Minibinder substitutions against a bacterial HEPN AbiU2-like protein

The binder covers a patch of strands and loops on a bacterial HEPN AbiU2-like domain-containing protein, where an exposed stretch of backbone runs between nonpolar and charged side chains. The starting design, a 90-residue minibinder, lays its second strand along that stretch, with its first helix alongside. All structures and binding effects here are computed rather than measured, and they may be mistaken.

Target sequence: MPELDFMTRSDIESAIRRIDELFACQIFTQANSRHVLFRAAFIELLIALRDLMYKTEAFSSRINFDDDVKKLARVNDVSDLIKYVRDALCHPDSENHYIEAGMKATFNVAFGRCNLLSIGDFVQASLYEDDICFFFGSHGIYLQRHVVRAFNEAKAKLQPLLAVPL

Starting binder sequence: MKLVFEVTMSSDDFNEFMNSVAEALFGHSEDVDIDIEITVSVNDDGDAVVRLVIDFDDDDDGDDDDIEEAARELLREFREIYAEFRERDR

Here is the predicted structure of the unmutated complex.
């Protein structure tokens, strides 16, 4: 098992703290869906989580569960999904947003279970009453089932490395 | 510029309403950039709350009138769709 150098350990601990703080402020709720920082907080969450998951793969093992992950556009597991979503959030002109030539769906959100958009093969549907789904093209990412679970798995994989005294 | 359309409807009407919205969005073919943001939630009464935001660039280059006209036409389409469900439910 590779050892963490000081800078890498500091980066990991900072990302974990940032993600914990984002969850603790409870912005990701239906009541806050119109909050000016709702989208910005989600962007920050995905940036920090993607970095954490990259380090988790480099120093431990890939987080590769694929429950509720649609296998399109080179997405095969949750690590690919989180990368796809982070890239979409950071690139507003990305093909990941287009639903029609000249028309983009840039930040579609379902609180609970619904079929949000469905025409032909293009589908944005949330399957769970107890979760929040964010949509980017045909991909959906669940706050609890994907983001929180991936974060918890990353923390669990990195904990043995973080427990070693400097 | 943001145009906001927010409506509440029974869960029984929701899927058919969203199918009509999807047809309007996918049938819309224009040479202008329009961004759509859709938020769906359920209120305390169990009704669906649908918020649609039409976001477009309205800077001062002569194309803004065409983009604004297209965005407002889309908003009128959403209003007409909703009005049909309200009339049906009487």
């Amino acid at each position: 098992m590779p050892e963490l150098d000081f800078m890498t350990r500091s980066d990991i601990e900072s990302a974990i703290r940032r993600i914990d703080e984002l969850f603790a402020c409870q912005i990701f709720t239906q009541a806050n869906s119109r909050h000016v920082l709702f989208r910005a907080a989600f962007i920050e969450l995905l940036i920090a989580l993607r970095d954490l998951m990259y380090k988790t793969e480099a120093f431990s093992s890939r987080i590769n569960f694929d429950d509720d992950v649609k296998k399109l556009a080179r997405v095969n597991d949750v690590s690919d999904l989180i990368k796809y979503v982070r890239d979409a959030l950071c690139h507003p002109d990305s093909e990941n947003h287009y639903i029609e030539a000249g028309m983009k769906a840039t930040f579609n959100v379902a609180f609970g279970r619904c079929n949000l958009l469905s025409i032909g093969d293009f589908v944005q549907a949330s399957l769970y009453e107890d979760d929040i789904c964010f949509f980017f093209g045909s991909h959906g990412i669940y706050l609890q089932r994907h983001v929180v679970r991936a974060f918890n798995e990353a923390k669990a994989k990195l904990q043995p490395l973080l427990a070693v005294p400097l | 510029m943001k145009l906001v359309f927010e409506v509440t409807m029974s869960s029984d009407d929701f899927n058919e309403f969203m199918n009509s919205v999807a047809e309007a969005l996918f049938g819309h073919s224009e040479d202008v950039d329009i961004d759509i943001e859709i938020t769906v939630s359920v209120n305390d009464d169990g009704d669906a709350v649908v918020r649609l935001v039409i976001d477009f660039d309205d800077d001062d280059d002569g194309d803004d009138d065409d983009i604004e006209e297209a965005a407002r036409e889309l908003l009128r389409e959403f209003r007409e769709i909703y009005a049909e469900f309200r009339e049906r439910d009487r």

Each round makes substitutions in the parent, meaning the best binder so far, and is judged against it.

Q: What do Ile34Leu, Val40Ile and Asp59Ser do together?

A: Predicted affinity is much lower, and the starting design remains the parent. In its second strand, Ile34 forms backbone hydrogen bonds with target Gly102 and Lys104, while Val40 does so with target Val109 and Phe111. The binder's Asp59, in a loop, has no lasting contact. The variant cannot be placed reliably on the target, so the strand pairing may be disturbed, but no single substitution can be blamed.

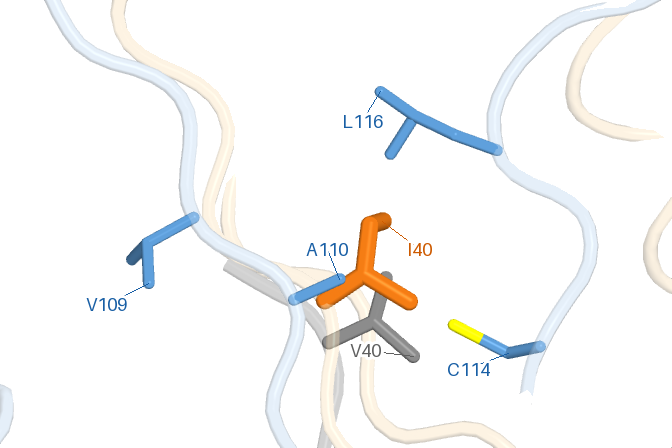
Val40Ile near target Val109, Ala110, Cys114 and Leu116, with the old side chain gray, the new one orange and target residues blue. These views use one predicted model apiece and draw its polar contacts as dashes; the description keeps to bonds found in a majority of the models.

Q: How does Ile38Leu fare?

A: It is expected to hurt greatly and is discarded. The binder's Ile38, midway along the second strand, bonds through its backbone to target Asn108 and Val109 and rests against Leu116 and Leu117. With leucine, no dependable binding arrangement emerges. The two side chains are equal in size but branch at different carbons, which suggests that shape matters here.

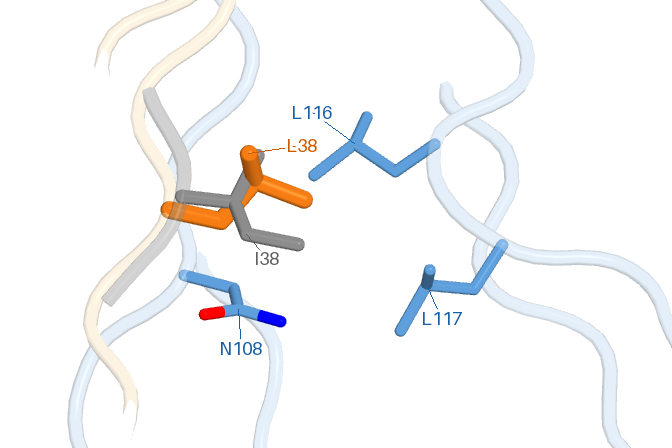
Ile38Leu beside target Asn108, Leu116 and Leu117.

Q: What follows from Leu25Val, Phe26Ile and His28Asn?

A: Predicted binding is sharply reduced, and the parent stays. In the binder's first helix, Leu25 and His28 lie against target Met103, and Phe26 against target Ile119. The variant's position on the target is uncertain. All three replacements are smaller and may leave this nonpolar patch poorly covered, though their effects cannot be separated.

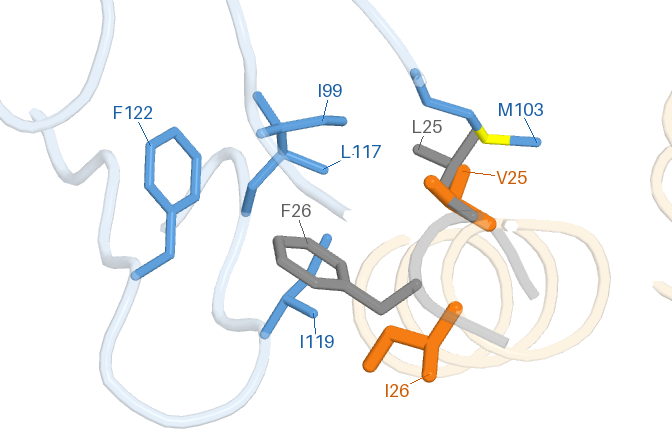
Phe26Ile and Leu25Val near target Ile99, Met103, Leu117, Ile119 and Phe122.

Q: What is the effect of Ser41Ile?

A: Predicted affinity increases greatly, and this variant becomes the parent. Serine at this second-strand position touches target Gln30 and Phe111 and hydrogen-bonds to Gln30. Isoleucine gives up the bond but keeps both neighbours, probably offering the aromatic ring a better nonpolar partner and favoring the strand conformation. The binder's Val42 trades a backbone bond to target Gln30 for one to the backbone of Phe111, extending the pairing, and its Asn15 gains a bond to the backbone of target Asn115.

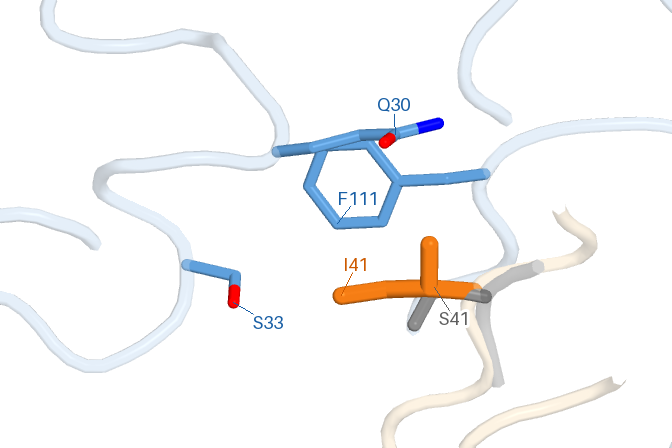
Ser41Ile with target Gln30, Ser33 and Phe111.

Q: Does Met18Phe alter predicted binding?

A: Predicted binding is reduced, so methionine stays. From the binder's first helix, Met18 grazes target Leu116 and Leu117, whereas phenylalanine grazes only Leu116. The binder's Leu25 gains contact with target Met103, but its Asn15 loses the bond to target Asn115. A rigid ring may shift the helix slightly.

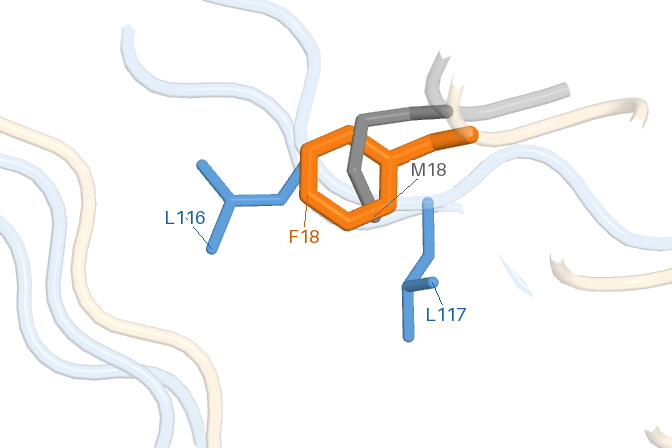
Met18Phe near target Leu116 and Leu117.

Q: What comes of combining Leu25Met, Asp35Glu and Glu37Asp?

A: The set is predicted to be neutral and is not kept. Binder Met25 meets target Met103 more fully than leucine does, and Glu35 preserves the salt bridge to target Lys104. The shorter Asp37 still touches target Phe107 but loses a salt bridge to Arg39 and a hydrogen bond to Thr106. Either those bonds contribute little or the other substitutions offset their loss.

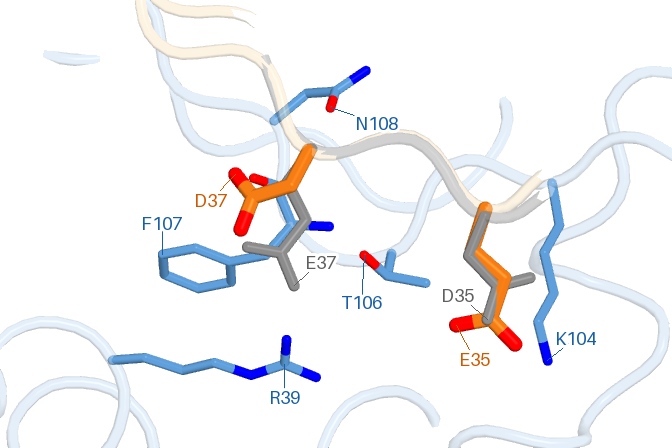
Glu37Asp and Asp35Glu with target Arg39, Lys104, Thr106 and Phe107.

Q: How does Ser29Val compare with the parent?

A: Predicted affinity is about the same, and serine is retained. In the binder's first helix, Ser29 hydrogen-bonds to target Glu100 and touches Met103. Valine cannot make that bond and lies against target Gly102 and Met103, while binder residues 25 and 26 gain nonpolar contacts. The exchange appears to balance out.

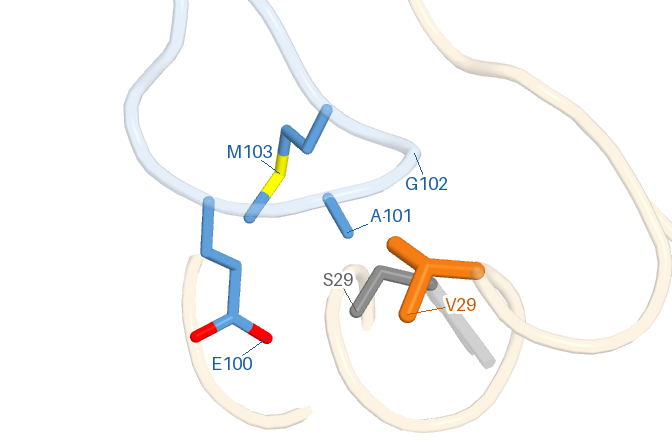
Ser29Val beside target Glu100, Ala101, Gly102 and Met103.

Q: What happens with Asp35Ile?

A: Predicted binding is essentially unchanged, as is the parent. In the binder's second strand, isoleucine touches target Lys104 and Thr106 just as aspartate does, but it has no charge to pair with the lysine. That salt bridge seems dispensable, perhaps because water competes for both partners.

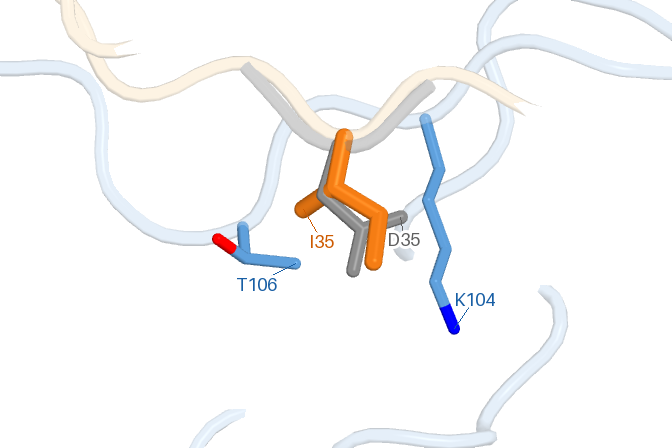
Asp35Ile next to target Lys104 and Thr106.

Q: And Asp35Gln, at the same position?

A: This substitution is predicted to be neutral and is set aside. Glutamine also keeps the contacts with target Lys104 and Thr106 without the salt bridge. Elsewhere, the binder's Phe26 gains contact with target Ile99, Met103 and Ile119, to no net effect. Position 35 apparently accepts acidic, polar and nonpolar side chains alike.

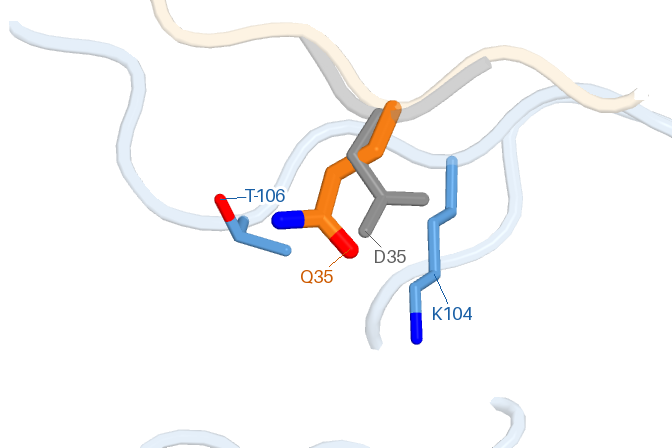
Asp35Gln next to target Lys104 and Thr106.

Q: What does Met18Ile do?

A: Predicted affinity holds steady, and the parent keeps methionine. Isoleucine sits more firmly against target Leu117, and the binder's Asn15 and Asn19 gain hydrogen bonds around target Leu116 and Ser118. However, binder Ala22 loses touch with target Ile119, and Asp35 loses its salt bridge. The helix seems to accommodate this aliphatic side chain by trading contacts.

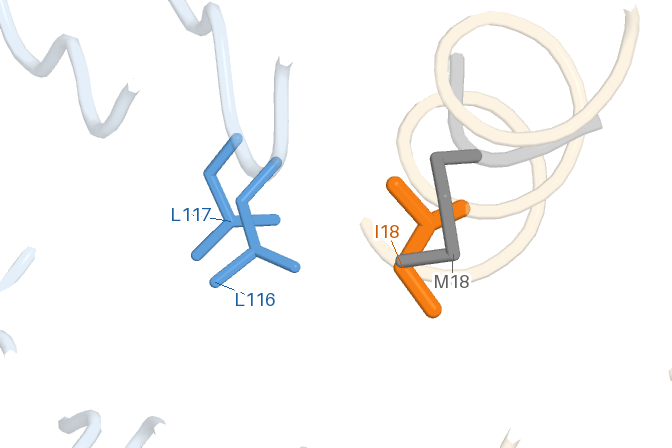
Met18Ile near target Leu116 and Leu117.

Q: How does Met18Tyr turn out?

A: It is predicted to be strongly deleterious and is dropped. Tyrosine rests against target Leu117, which methionine only brushes, and the binder's Phe26 gains contact with target Met103 and Ile119. These contacts do not explain the loss. Since both aromatic replacements fare poorly while isoleucine is tolerated, the space may be too tight for a ring.

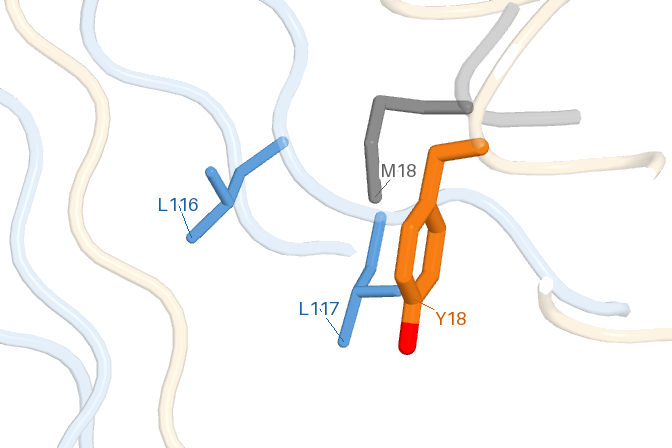
Met18Tyr near target Leu116 and Leu117.

Q: What is the result of Asn15Asp, Asp33Val and Ile38Met?

A: Predicted binding is largely unchanged, and none is carried forward. Binder Asp15 keeps the bond to the backbone of target Asn115, and Val33, like aspartate, only skims target Gly102. Binder Met38 preserves the backbone bonds and the contacts with target Asn108, Leu116 and Leu117. Its flexible chain may adapt where leucine's fork cannot, although the parent and accompanying substitutions differ from the leucine round.

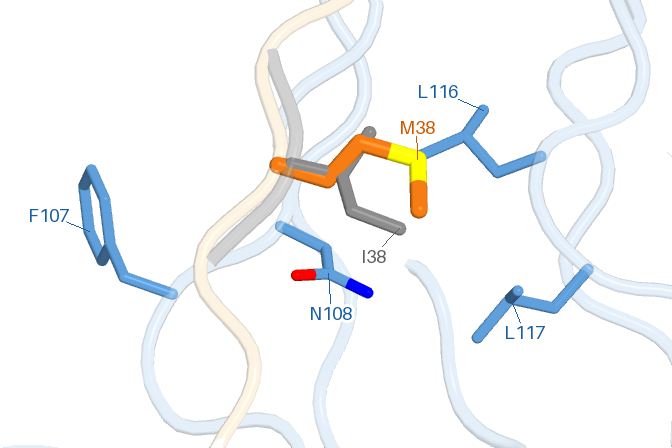
Ile38Met among target Phe107, Asn108, Leu116 and Leu117.

Q: What about Phe26Tyr?

A: Predicted affinity stays about level, so phenylalanine remains. Either ring extends from the binder's first helix to lie against target Glu100. The added hydroxyl gains no hydrogen bond with the target and may simply face water.

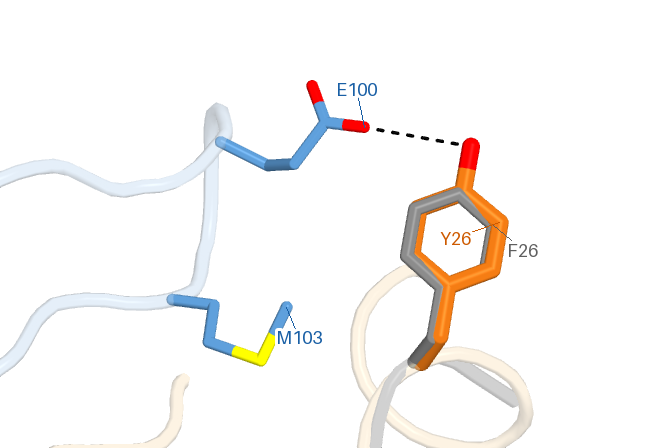
Phe26Tyr near target Glu100 and Met103.

Q: How do Phe14Ile, Val40Ile and Leu74Ser fare as a set?

A: Predicted affinity is higher, and all three enter the parent. Binder Ile40 keeps valine's backbone bonds and its contacts with target Cys114 and Leu116, and adds Ala110. In the first helix, Ile14 only brushes target Cys114 and Leu116, which phenylalanine presses against. Position 74, in the second helix, has no persistent target contact with either side chain.

The binder's Asn15 now bonds to target Asn115 through its own backbone, and Asn15 and Asn19 both bond to target Ser118, while the Ala22 contact and Asp35 salt bridge disappear. A smaller residue 14 may let the helix settle beside a larger residue 40, but no substitution can be credited alone. Val40Ile also appears in the first round, so its effect evidently depends on its company, or the loss there arises elsewhere.

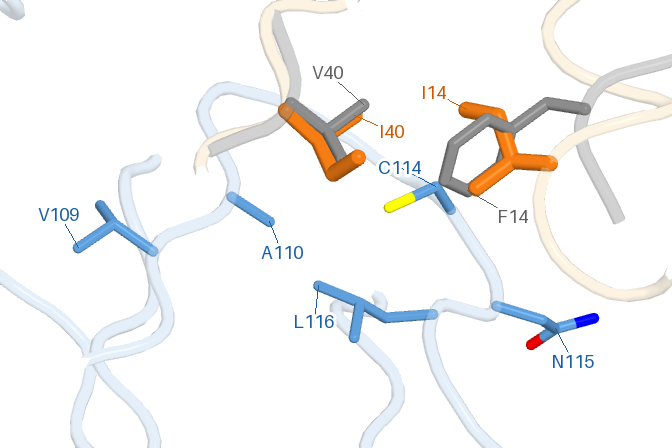
Val40Ile and Phe14Ile with target Val109, Ala110, Cys114, Asn115 and Leu116.

Q: What does Leu25Met do on its own?

A: It is expected neither to help nor to hurt, and leucine stays. Both side chains reach from the binder's first helix to target Met103, and binder Ser29 gains a bond to the backbone of target Ala101. Either nonpolar chain seems to cover this spot adequately.

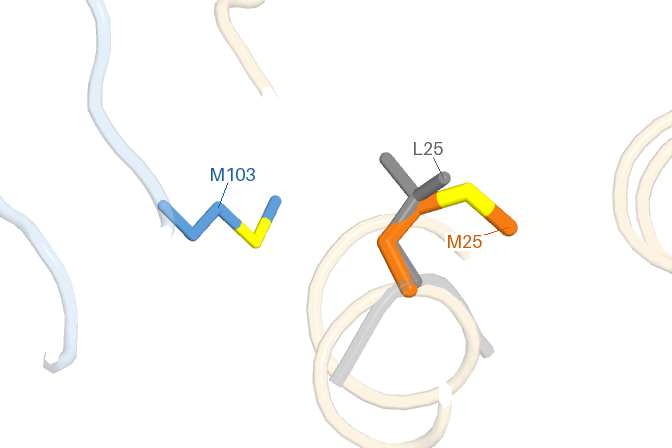
Leu25Met beside target Met103.

Q: What is the effect of Val4Thr?

A: Predicted binding is about unchanged, and the substitution is not adopted. Neither residue, in the binder's first strand, holds a contact with the target, and the two are similar in shape. Binder Ser29 and Arg51 gain hydrogen bonds to target Ala101 and Ser33, respectively, without evident benefit.

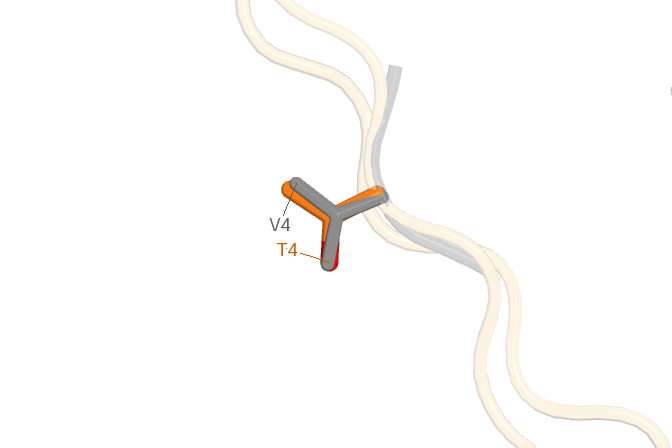
Val4Thr, with no target residue close enough to be drawn.

The best design overall carries Phe14Ile, Val40Ile, Ser41Ile and Leu74Ser. Its predicted affinity is far higher than that of the starting design, and its interface is modelled with confidence.

Final binder sequence: MKLVFEVTMSSDDINEFMNSVAEALFGHSEDVDIDIEITIIVNDDGDAVVRLVIDFDDDDDGDDDDIEEAARESLREFREIYAEFRERDR

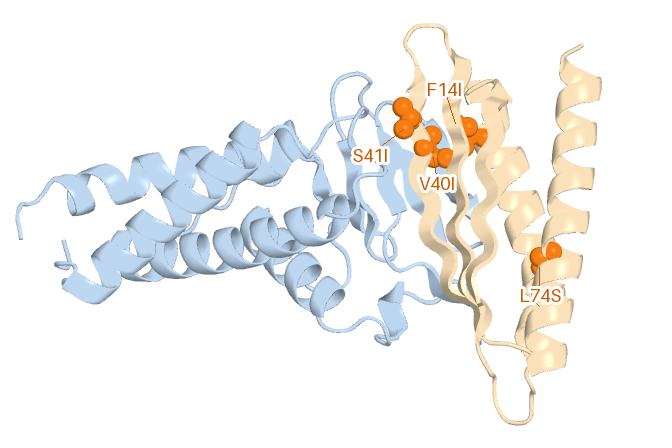
The whole final complex, with the target pale blue, the binder pale orange and side chains that differ from the start as orange spheres.

The predictions favor a binder strand whose positions 34 to 42 pair with the target backbone from Gly102 to Phe111. The clearest side-chain preference is for isoleucine over serine at binder position 41, against target Phe111 and Gln30. Isoleucine also suits position 38, beside target Leu116 and Leu117, where methionine appears tolerable. Isoleucines at 14 and 40 are favored as part of a set that includes Ser74.

Along the binder's helix, the predictions favor leucine or methionine at 25 and an aromatic ring at 26, near target Met103, with hydrogen-bonding side chains at 15 and 19 facing target Asn115 and Ser118. Binder position 35 needs no charge. The choices predicted to weaken binding, and so best avoided, are leucine at 38, aromatic rings at 18, shrinking 25, 26 and 28 together, and the combination of Ile34Leu, Val40Ile and Asp59Ser.